The target is a YrhB domain-containing protein from Pasteurella, and its binder is a nanobody (VHH) of 112 residues.

Target sequence: MITKQYAQNKIEKLLKSDFKDQVVILEEATIESKFCWVFFYQSKKYIETQDFSYQLAGNAPYIVSKIDGAIEETGTAYNIAHYIDIFENKMKRSKI

Starting nanobody: EVQLVESGGGLVQAGGSLRLSCVASGITIDGNQLAWYRQPPGNERDWVATISGGSTHYADSVKGRFTVSRDNAKNTLYLQMNSLEPEDTATYYCWDFNGAIWGQGTLVTVSS

This is the structural model for those sequences.
Amino acid sequence: MITKQYAQNKIEKLLKSDFKDQVVILEEATIESKFCWVFFYQSKKYIETQDFSYQLAGNAPYIVSKIDGAIEETGTAYNIAHYIDIFENKMKRSKI
Amino acid sequence: EVQLVESGGGLVQAGGSLRLSCVASGITIDGNQLAWYRQPPGNERDWVATISGGSTHYADSVKGRFTVSRDNAKNTLYLQMNSLEPEDTATYYCWDFNGAIWGQGTLVTVSS
Repeated sequence: MITKQYAQNKIEKLLKSDFKDQVVILEEATIESKFCWVFFYQSKKYIETQDFSYQLAGNAPYIVSKIDGAIEETGTAYNIAHYIDIFENKMKRSKI
Repeated sequence: EVQLVESGGGLVQAGGSLRLSCVASGITIDGNQLAWYRQPPGNERDWVATISGGSTHYADSVKGRFTVSRDNAKNTLYLQMNSLEPEDTATYYCWDFNGAIWGQGTLVTVSS
């Protein structure tokens, strides 16, 4: 089982690759489930200014496996609970 | 199943009004941060308005003409659009920041 901080560091590296220093993880919004964490991120400029024109929308959160640290990108066609359920059911069936 | 469903779009003359609705099912919107975005034809999705707690916020281009509100009992987000201009032509989407989900959109066409 990997730590939450290790998982968060993996997502921070991915976000830096995709967005450079323009985004930050919303630590207070992180969801913990049985087999994963879900990390949300947001524009630094929105955080700094509270100007809603900079607030990201459509930025799907990331799932990180507690087991092996595998990262799964979610989507925005369904709510986050749907993607968590898919992940958790897959992990229950895998039982390795 | 969780869904956001927008409605109320249509064809309207410049200066007219429309009210858009975004009905949530499978989740409650009470306490969530919600927004309206719009995508003009051939363009990127632009922020229109946000409702967060008891506060409302608007893009400069719609301030004074548009009003966002919600009815928690009906699990519905609204956008009242007045004094419509041709530049308001777009597909309008609702977004739930907490659920990270888009609606399917409703088309608004403002003719001059």

The site on the target consists largely of two loops, one running from Gln55 to Pro61 and the other from Gly75 to Asn79. Helical residues, including Phe52, Ser53 and Ile80, adjoin them. Numbering is sequential along each chain and follows no antibody scheme.

In the starting complex, the binder's Trp47, Thr50 and His57 gather around target Phe52, while its Gln33 and Tyr37 form hydrogen bonds to target Gln55. Its third complementarity-determining region (CDR3) and the adjacent Trp102 reach both target loops.

All structures and binding effects described here are computed predictions, not experimental observations. Each mutant is made from, and compared with, the best design so far, called the template.

## Mutant 1: position 50

In terms of predicted binding, threonine 50 to tryptophan is a large step backward from the template. The CDR2 threonine rests against target Phe52, and with tryptophan there the binder cannot be docked with confidence. The indole may be too large for the space.

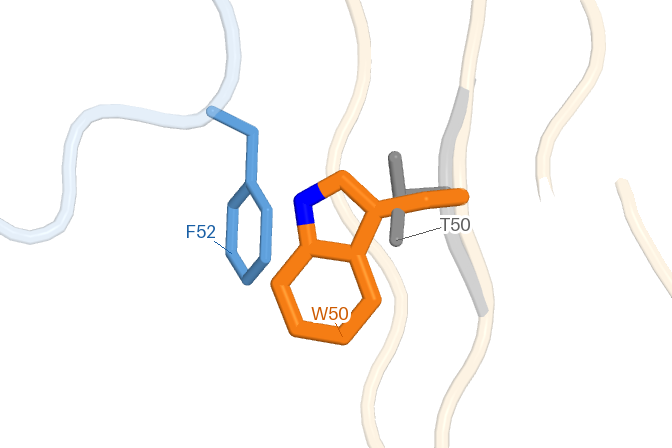
Threonine 50 to tryptophan on the template's pose near target Phe52, with the old side chain gray, the new one orange and target residues blue. Each close-up shows one of several predicted models, with close polar atoms joined by dashes; only those that persist from model to model count as bonds in the text.

## Mutant 2: position 101

There is reason to expect that isoleucine 101 to glutamine makes binding stronger. In CDR3, isoleucine lies against target Ala77, Tyr78 and Asn79, whereas glutamine keeps only Ala77. Backbone hydrogen bonds appear from binder Val2 to target Ala77 and from binder Ala100 to target Thr76, and Val2 moves its packing from Asn79 to Ala77.

These gains may outweigh the loss of binder Tyr37's hydrogen bond to target Gln55 and binder Trp95's contact with Thr76. The mutant becomes the template.

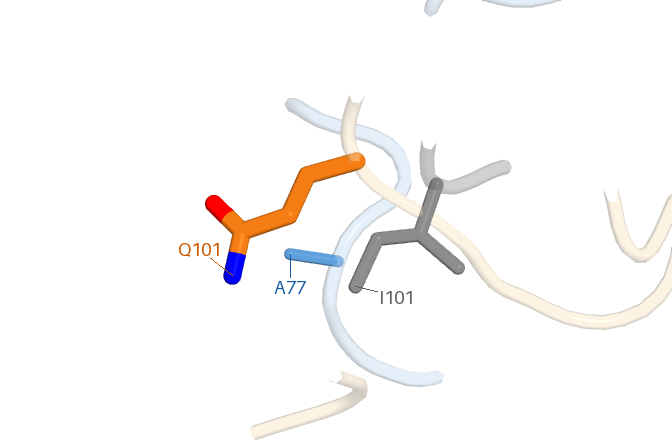
Isoleucine 101 to glutamine near target Ala77, with the old binder laid onto the new pose.

## Mutant 3: position 97

For the binder carrying phenylalanine 97 to threonine, the modelled association is strongly disfavored relative to the template. The CDR3 phenyl ring covers target Gln55 and Ala57, and no reliable complex emerges for the mutant. A short, polar side chain probably cannot cover the same surface.

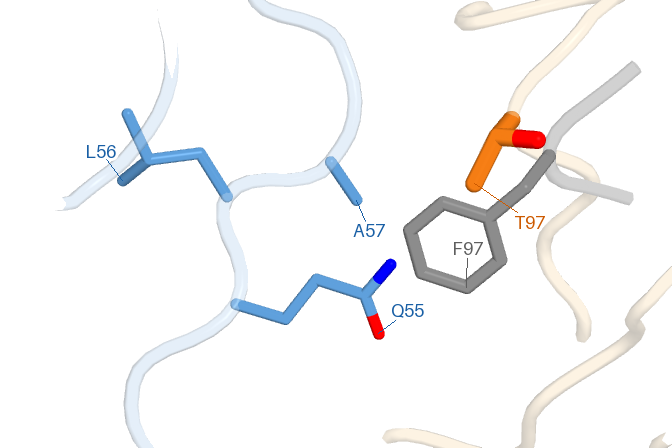
Phenylalanine 97 to threonine on the template's pose, with target Gln55, Leu56 and Ala57.

## Mutant 4: position 97

Of the two, the template and the phenylalanine 97 to methionine mutant, the better predicted binder is the template, by far. The mutant's placement is uncertain. Methionine is nonpolar but flexible, which suggests that hydrophobicity alone does not replace a flat ring against target Gln55 and Ala57.

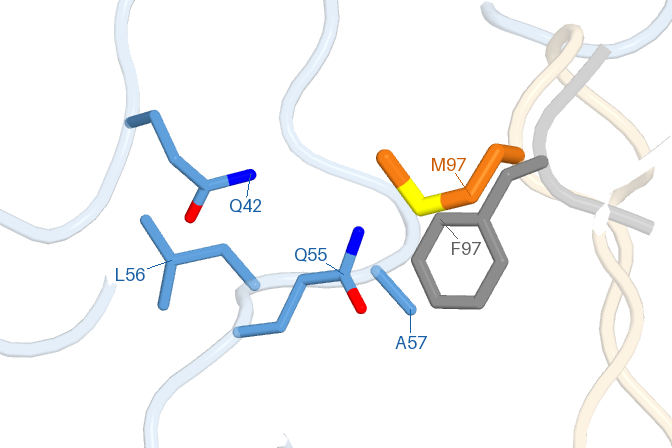
Phenylalanine 97 to methionine on the template's pose, with target Gln42, Gln55, Leu56 and Ala57.

## Mutant 5: position 50

Threonine 50 to tyrosine is expected to leave the binder holding the target far less tightly. Threonine's contact with target Phe52 gives way to no dependable binding geometry. Aromatic rings can stack, but tyrosine and tryptophan together suggest that there is no room for one here.

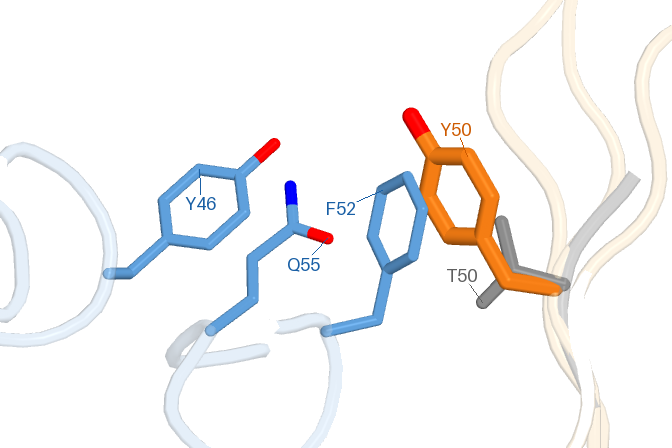
Threonine 50 to tyrosine on the template's pose, with target Tyr46, Phe52 and Gln55.

## Mutant 6: position 33

In terms of computed binding, glutamine 33 to tyrosine is a major setback. The CDR1 glutamine forms a hydrogen bond to target Gln55, while the mutant has no well-defined pose. A longer, rigid phenol presumably cannot put its hydroxyl where the amide sits.

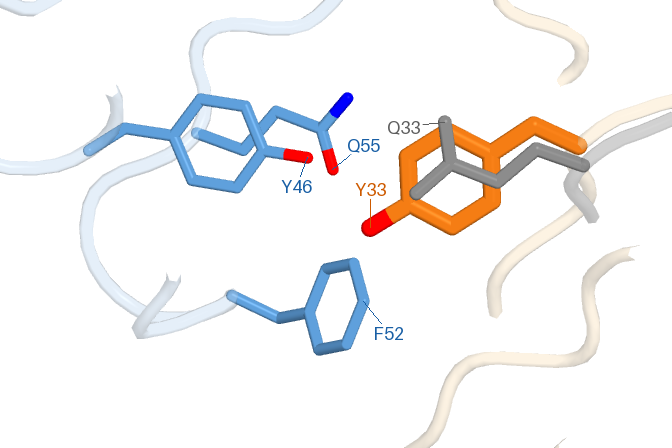
Glutamine 33 to tyrosine on the template's pose, with target Tyr46, Phe52 and Gln55.

## Mutant 7: position 99

There is reason to expect that glycine 99 to tyrosine makes binding much weaker. This CDR3 glycine only grazes target Thr76 in the template, yet the mutant cannot be placed reliably. The loop may need glycine's backbone freedom, or may lack space for a ring.

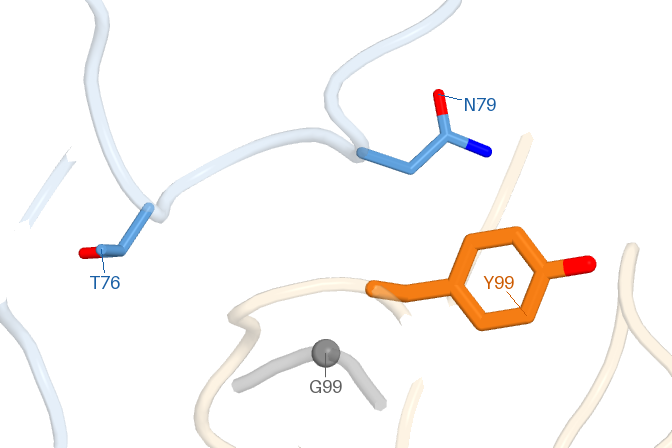
Glycine 99 to tyrosine, with target Thr76 and Asn79.

## Mutant 8: position 98

For the binder carrying asparagine 98 to aspartate, the predicted association is favored over that of the template. The CDR3 asparagine has no lasting target contact, and aspartate only brushes target Phe40 and Ile80. The pose shifts, however: binder Gly99 gains a backbone hydrogen bond with Ile80, and binder Trp95 again meets target Thr76. Binder Val2 returns from target Ala77 to Asn79, and the backbone bonds of binder Val2 and Ala100 are lost.

The benefit seems indirect, perhaps because the carboxylate favors a different loop conformation. This mutant, which retains Gln101, becomes the template.

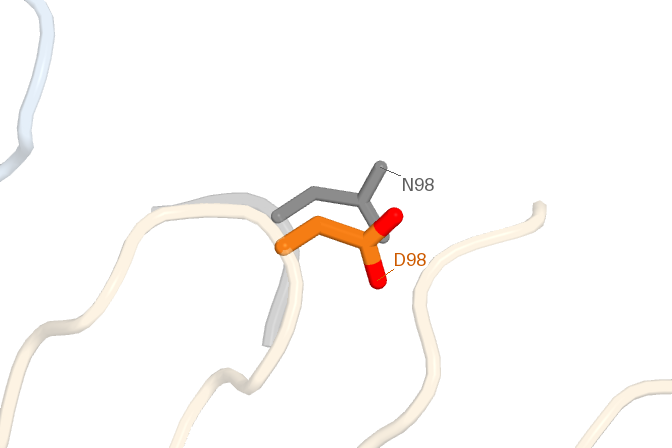
Asparagine 98 to aspartate, with the old binder laid onto the new pose.

## Mutant 9: position 95

Between the template and the tryptophan 95 to isoleucine mutant, the template is predicted to be much the better binder. The CDR3 indole bridges both target loops at Ala57, Gly58 and Thr76, and the mutant yields no trustworthy pose. Small target residues leave a surface suited to a broad ring, which isoleucine probably cannot span.

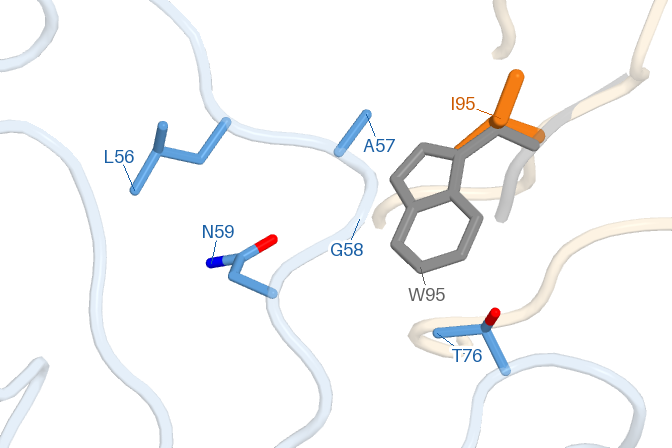
Tryptophan 95 to isoleucine, with target Leu56 through Asn59 and Thr76.

## Mutant 10: position 98

Aspartate 98 to serine is predicted to leave the binder far more loosely bound. Serine loses the faint contacts with target Phe40 and Ile80. Binder Gln101 gains target Ala77, but the contacts that binder Val2, Trp95 and Gly99 acquired with aspartate all disappear. This supports the inference that aspartate helps position the loop.

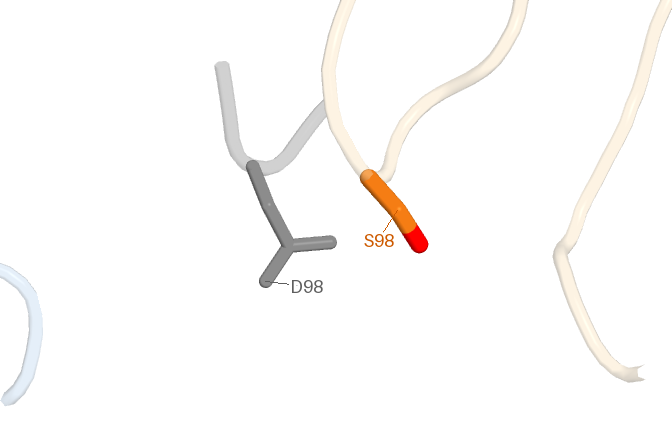
Aspartate 98 to serine in close-up.

## Mutant 11: position 97

In terms of modelled binding, phenylalanine 97 to glutamine is a long step backward. Glutamine still lies against target Gln55 and adds hydrogen bonds to it and to the backbone of target Leu56, but gives up Ala57. The new bonds apparently do not repay the lost ring, perhaps because an amide must shed water to form them.

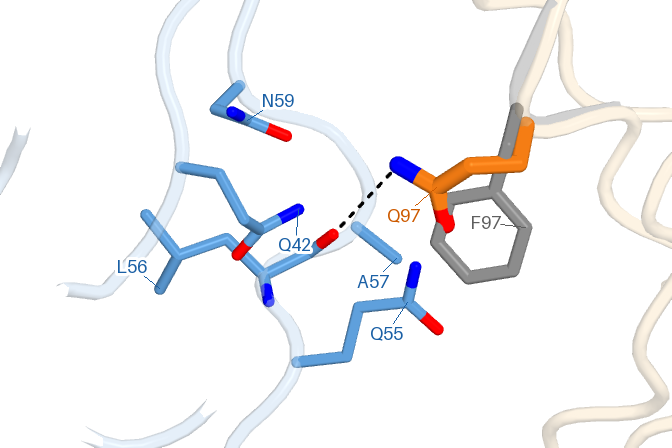
Phenylalanine 97 to glutamine, with target Gln42, Gln55, Leu56, Ala57 and Asn59.

## Mutant 12: position 96

Aspartate 96 to tyrosine can be expected to weaken binding greatly. The CDR3 aspartate makes only glancing contact with target Asn79, and with tyrosine the binding geometry is unresolved. So slight a contact does not explain the loss, which could reflect added bulk or the missing charge.

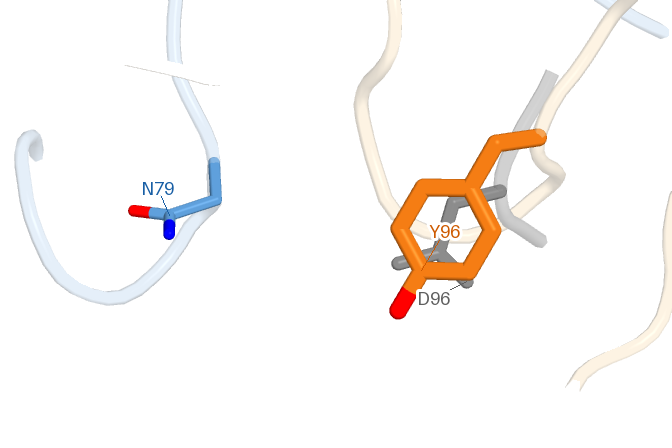
Aspartate 96 to tyrosine, with target Asn79.

## Mutant 13: position 96

With aspartate 96 changed to serine, the computed association is heavily disfavored relative to the template. Serine loses the light touch on target Asn79, and the pose shifts. Binder Val2 and Ala100 regain backbone bonds to target Ala77 and Thr76 but leave Asn79 and Pro61, and binder Gly99 loses its bond to target Ile80.

Since a small replacement also fares badly, the carboxylate itself probably matters, perhaps in shaping CDR3.

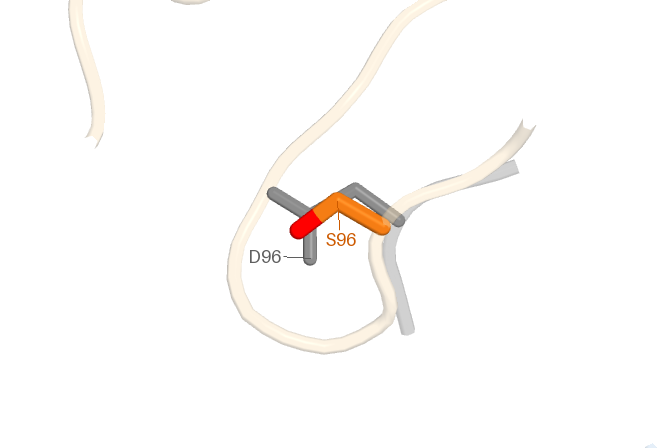
Aspartate 96 to serine, with the old binder laid onto the new pose.

## Mutant 14: position 57

Of the template and the histidine 57 to arginine mutant, the template is by far the better modelled binder. The CDR2 histidine leans on target Phe52, whereas the mutant finds no convincing placement. A compact ring may suit this aromatic partner better than a long, charged chain.

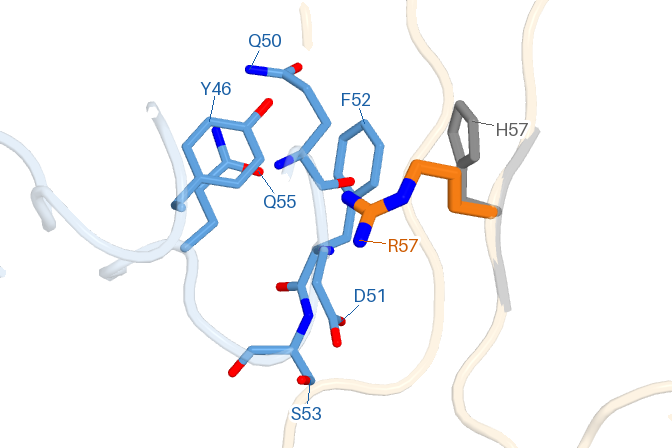
Histidine 57 to arginine on the template's pose, with target Tyr46, Gln50 through Ser53, and Gln55.

## Mutant 15: position 101

Glutamine 101 to tyrosine is expected to leave the binder holding less tightly. In the present template, glutamine rests on target Tyr78 and Asn79. Tyrosine keeps both and adds target Thr76, so the contacts do not explain the decline, although accommodating the ring may carry a cost.

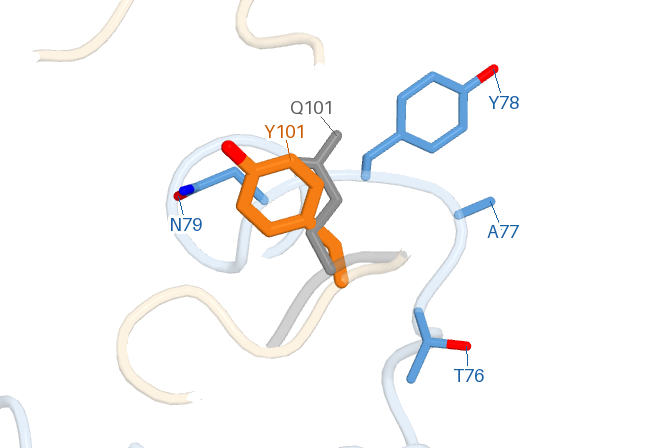
Glutamine 101 to tyrosine, with target Thr76 through Asn79.

## Mutant 16: position 101

In terms of predicted binding, glutamine 101 to leucine is neither a gain nor a loss. Leucine meets the same target residues, Tyr78 and Asn79, so the amide appears dispensable. Shape may count for more, since both side chains lack tyrosine's bulk and isoleucine's branch next to the backbone. The template keeps glutamine.

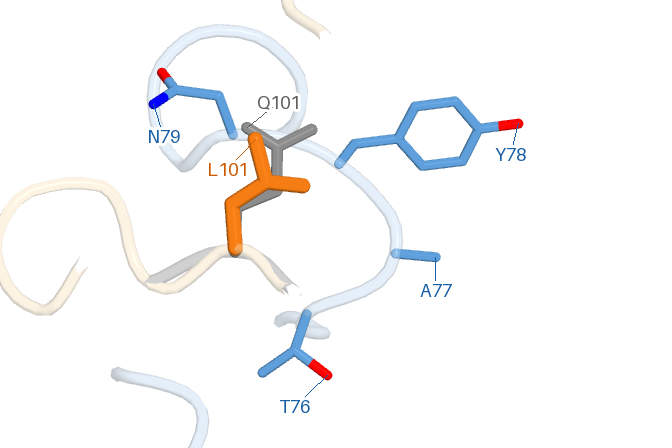
Glutamine 101 to leucine, with target Thr76 through Asn79.

## Mutant 17: position 97

There is reason to expect that phenylalanine 97 to leucine makes binding far weaker. With the ring that covers target Gln55 and Ala57 removed, the complex cannot be modelled confidently. Taken with threonine, methionine and glutamine, leucine points to a need for a flat aromatic face.

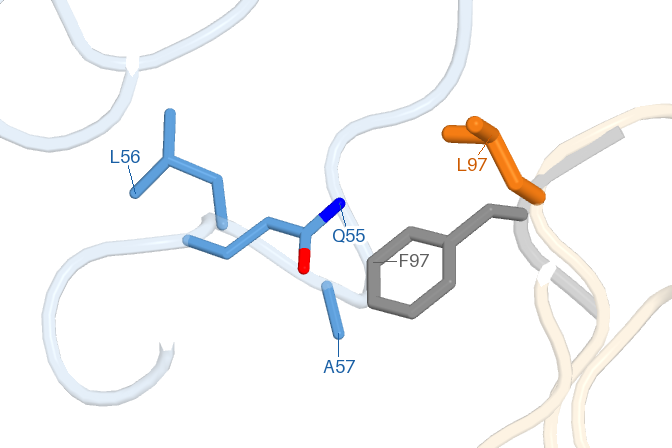
Phenylalanine 97 to leucine on the template's pose, with target Gln55, Leu56 and Ala57.

## Mutant 18: position 32

For the binder carrying asparagine 32 to arginine, association is predicted to be favored over that of the template. Neither side chain at this CDR1 position holds a steady target contact, but neighboring binder Gln33 gains a hydrogen bond to target Tyr46. Arginine may act indirectly by adjusting the loop. The substitution is kept.

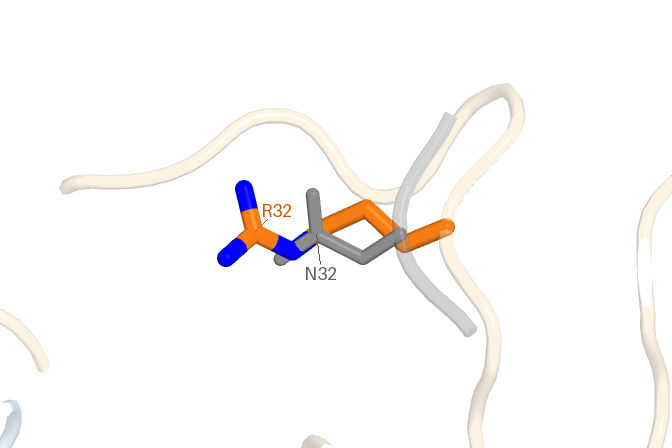
Asparagine 32 to arginine in close-up.

## The resulting design and its target

The best design is mutant 18, which combines isoleucine 101 to glutamine, asparagine 98 to aspartate and asparagine 32 to arginine. It is predicted to bind far better than the starting nanobody, and its interface is modelled with confidence.

Final nanobody: EVQLVESGGGLVQAGGSLRLSCVASGITIDGRQLAWYRQPPGNERDWVATISGGSTHYADSVKGRFTVSRDNAKNTLYLQMNSLEPEDTATYYCWDFDGAQWGQGTLVTVSS

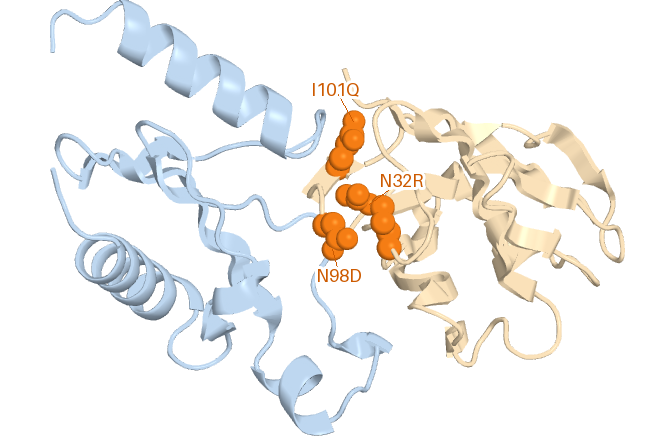
The final complex, with the target pale blue, the binder pale orange and the side chains that differ from the start as orange spheres.

The predictions favor a binder that lays aromatic faces on the target loop from Gln55 to Gly58. Binder Trp95 and Phe97 do this, supported by the untested framework residues Tyr37 and Trp102. Around target Phe52, they favor a small Thr50 and a compact His57 alongside Trp47. Binder Gln33 supplies an amide for hydrogen bonds to target Tyr46 and Gln55, while glutamine or leucine at binder position 101 suits target Tyr78 and Asn79.

They also favor binder residues that seem to act through loop shape: aspartates at 96 and 98, arginine at 32, and glycine at 99, whose backbone bonds to target Ile80. The substitutions to avoid, as modelled, are nonaromatic side chains at 95 and 97, large rings at 33, 50, 99 and 101, arginine at 57, and removal of either aspartate, however little of the target it touches.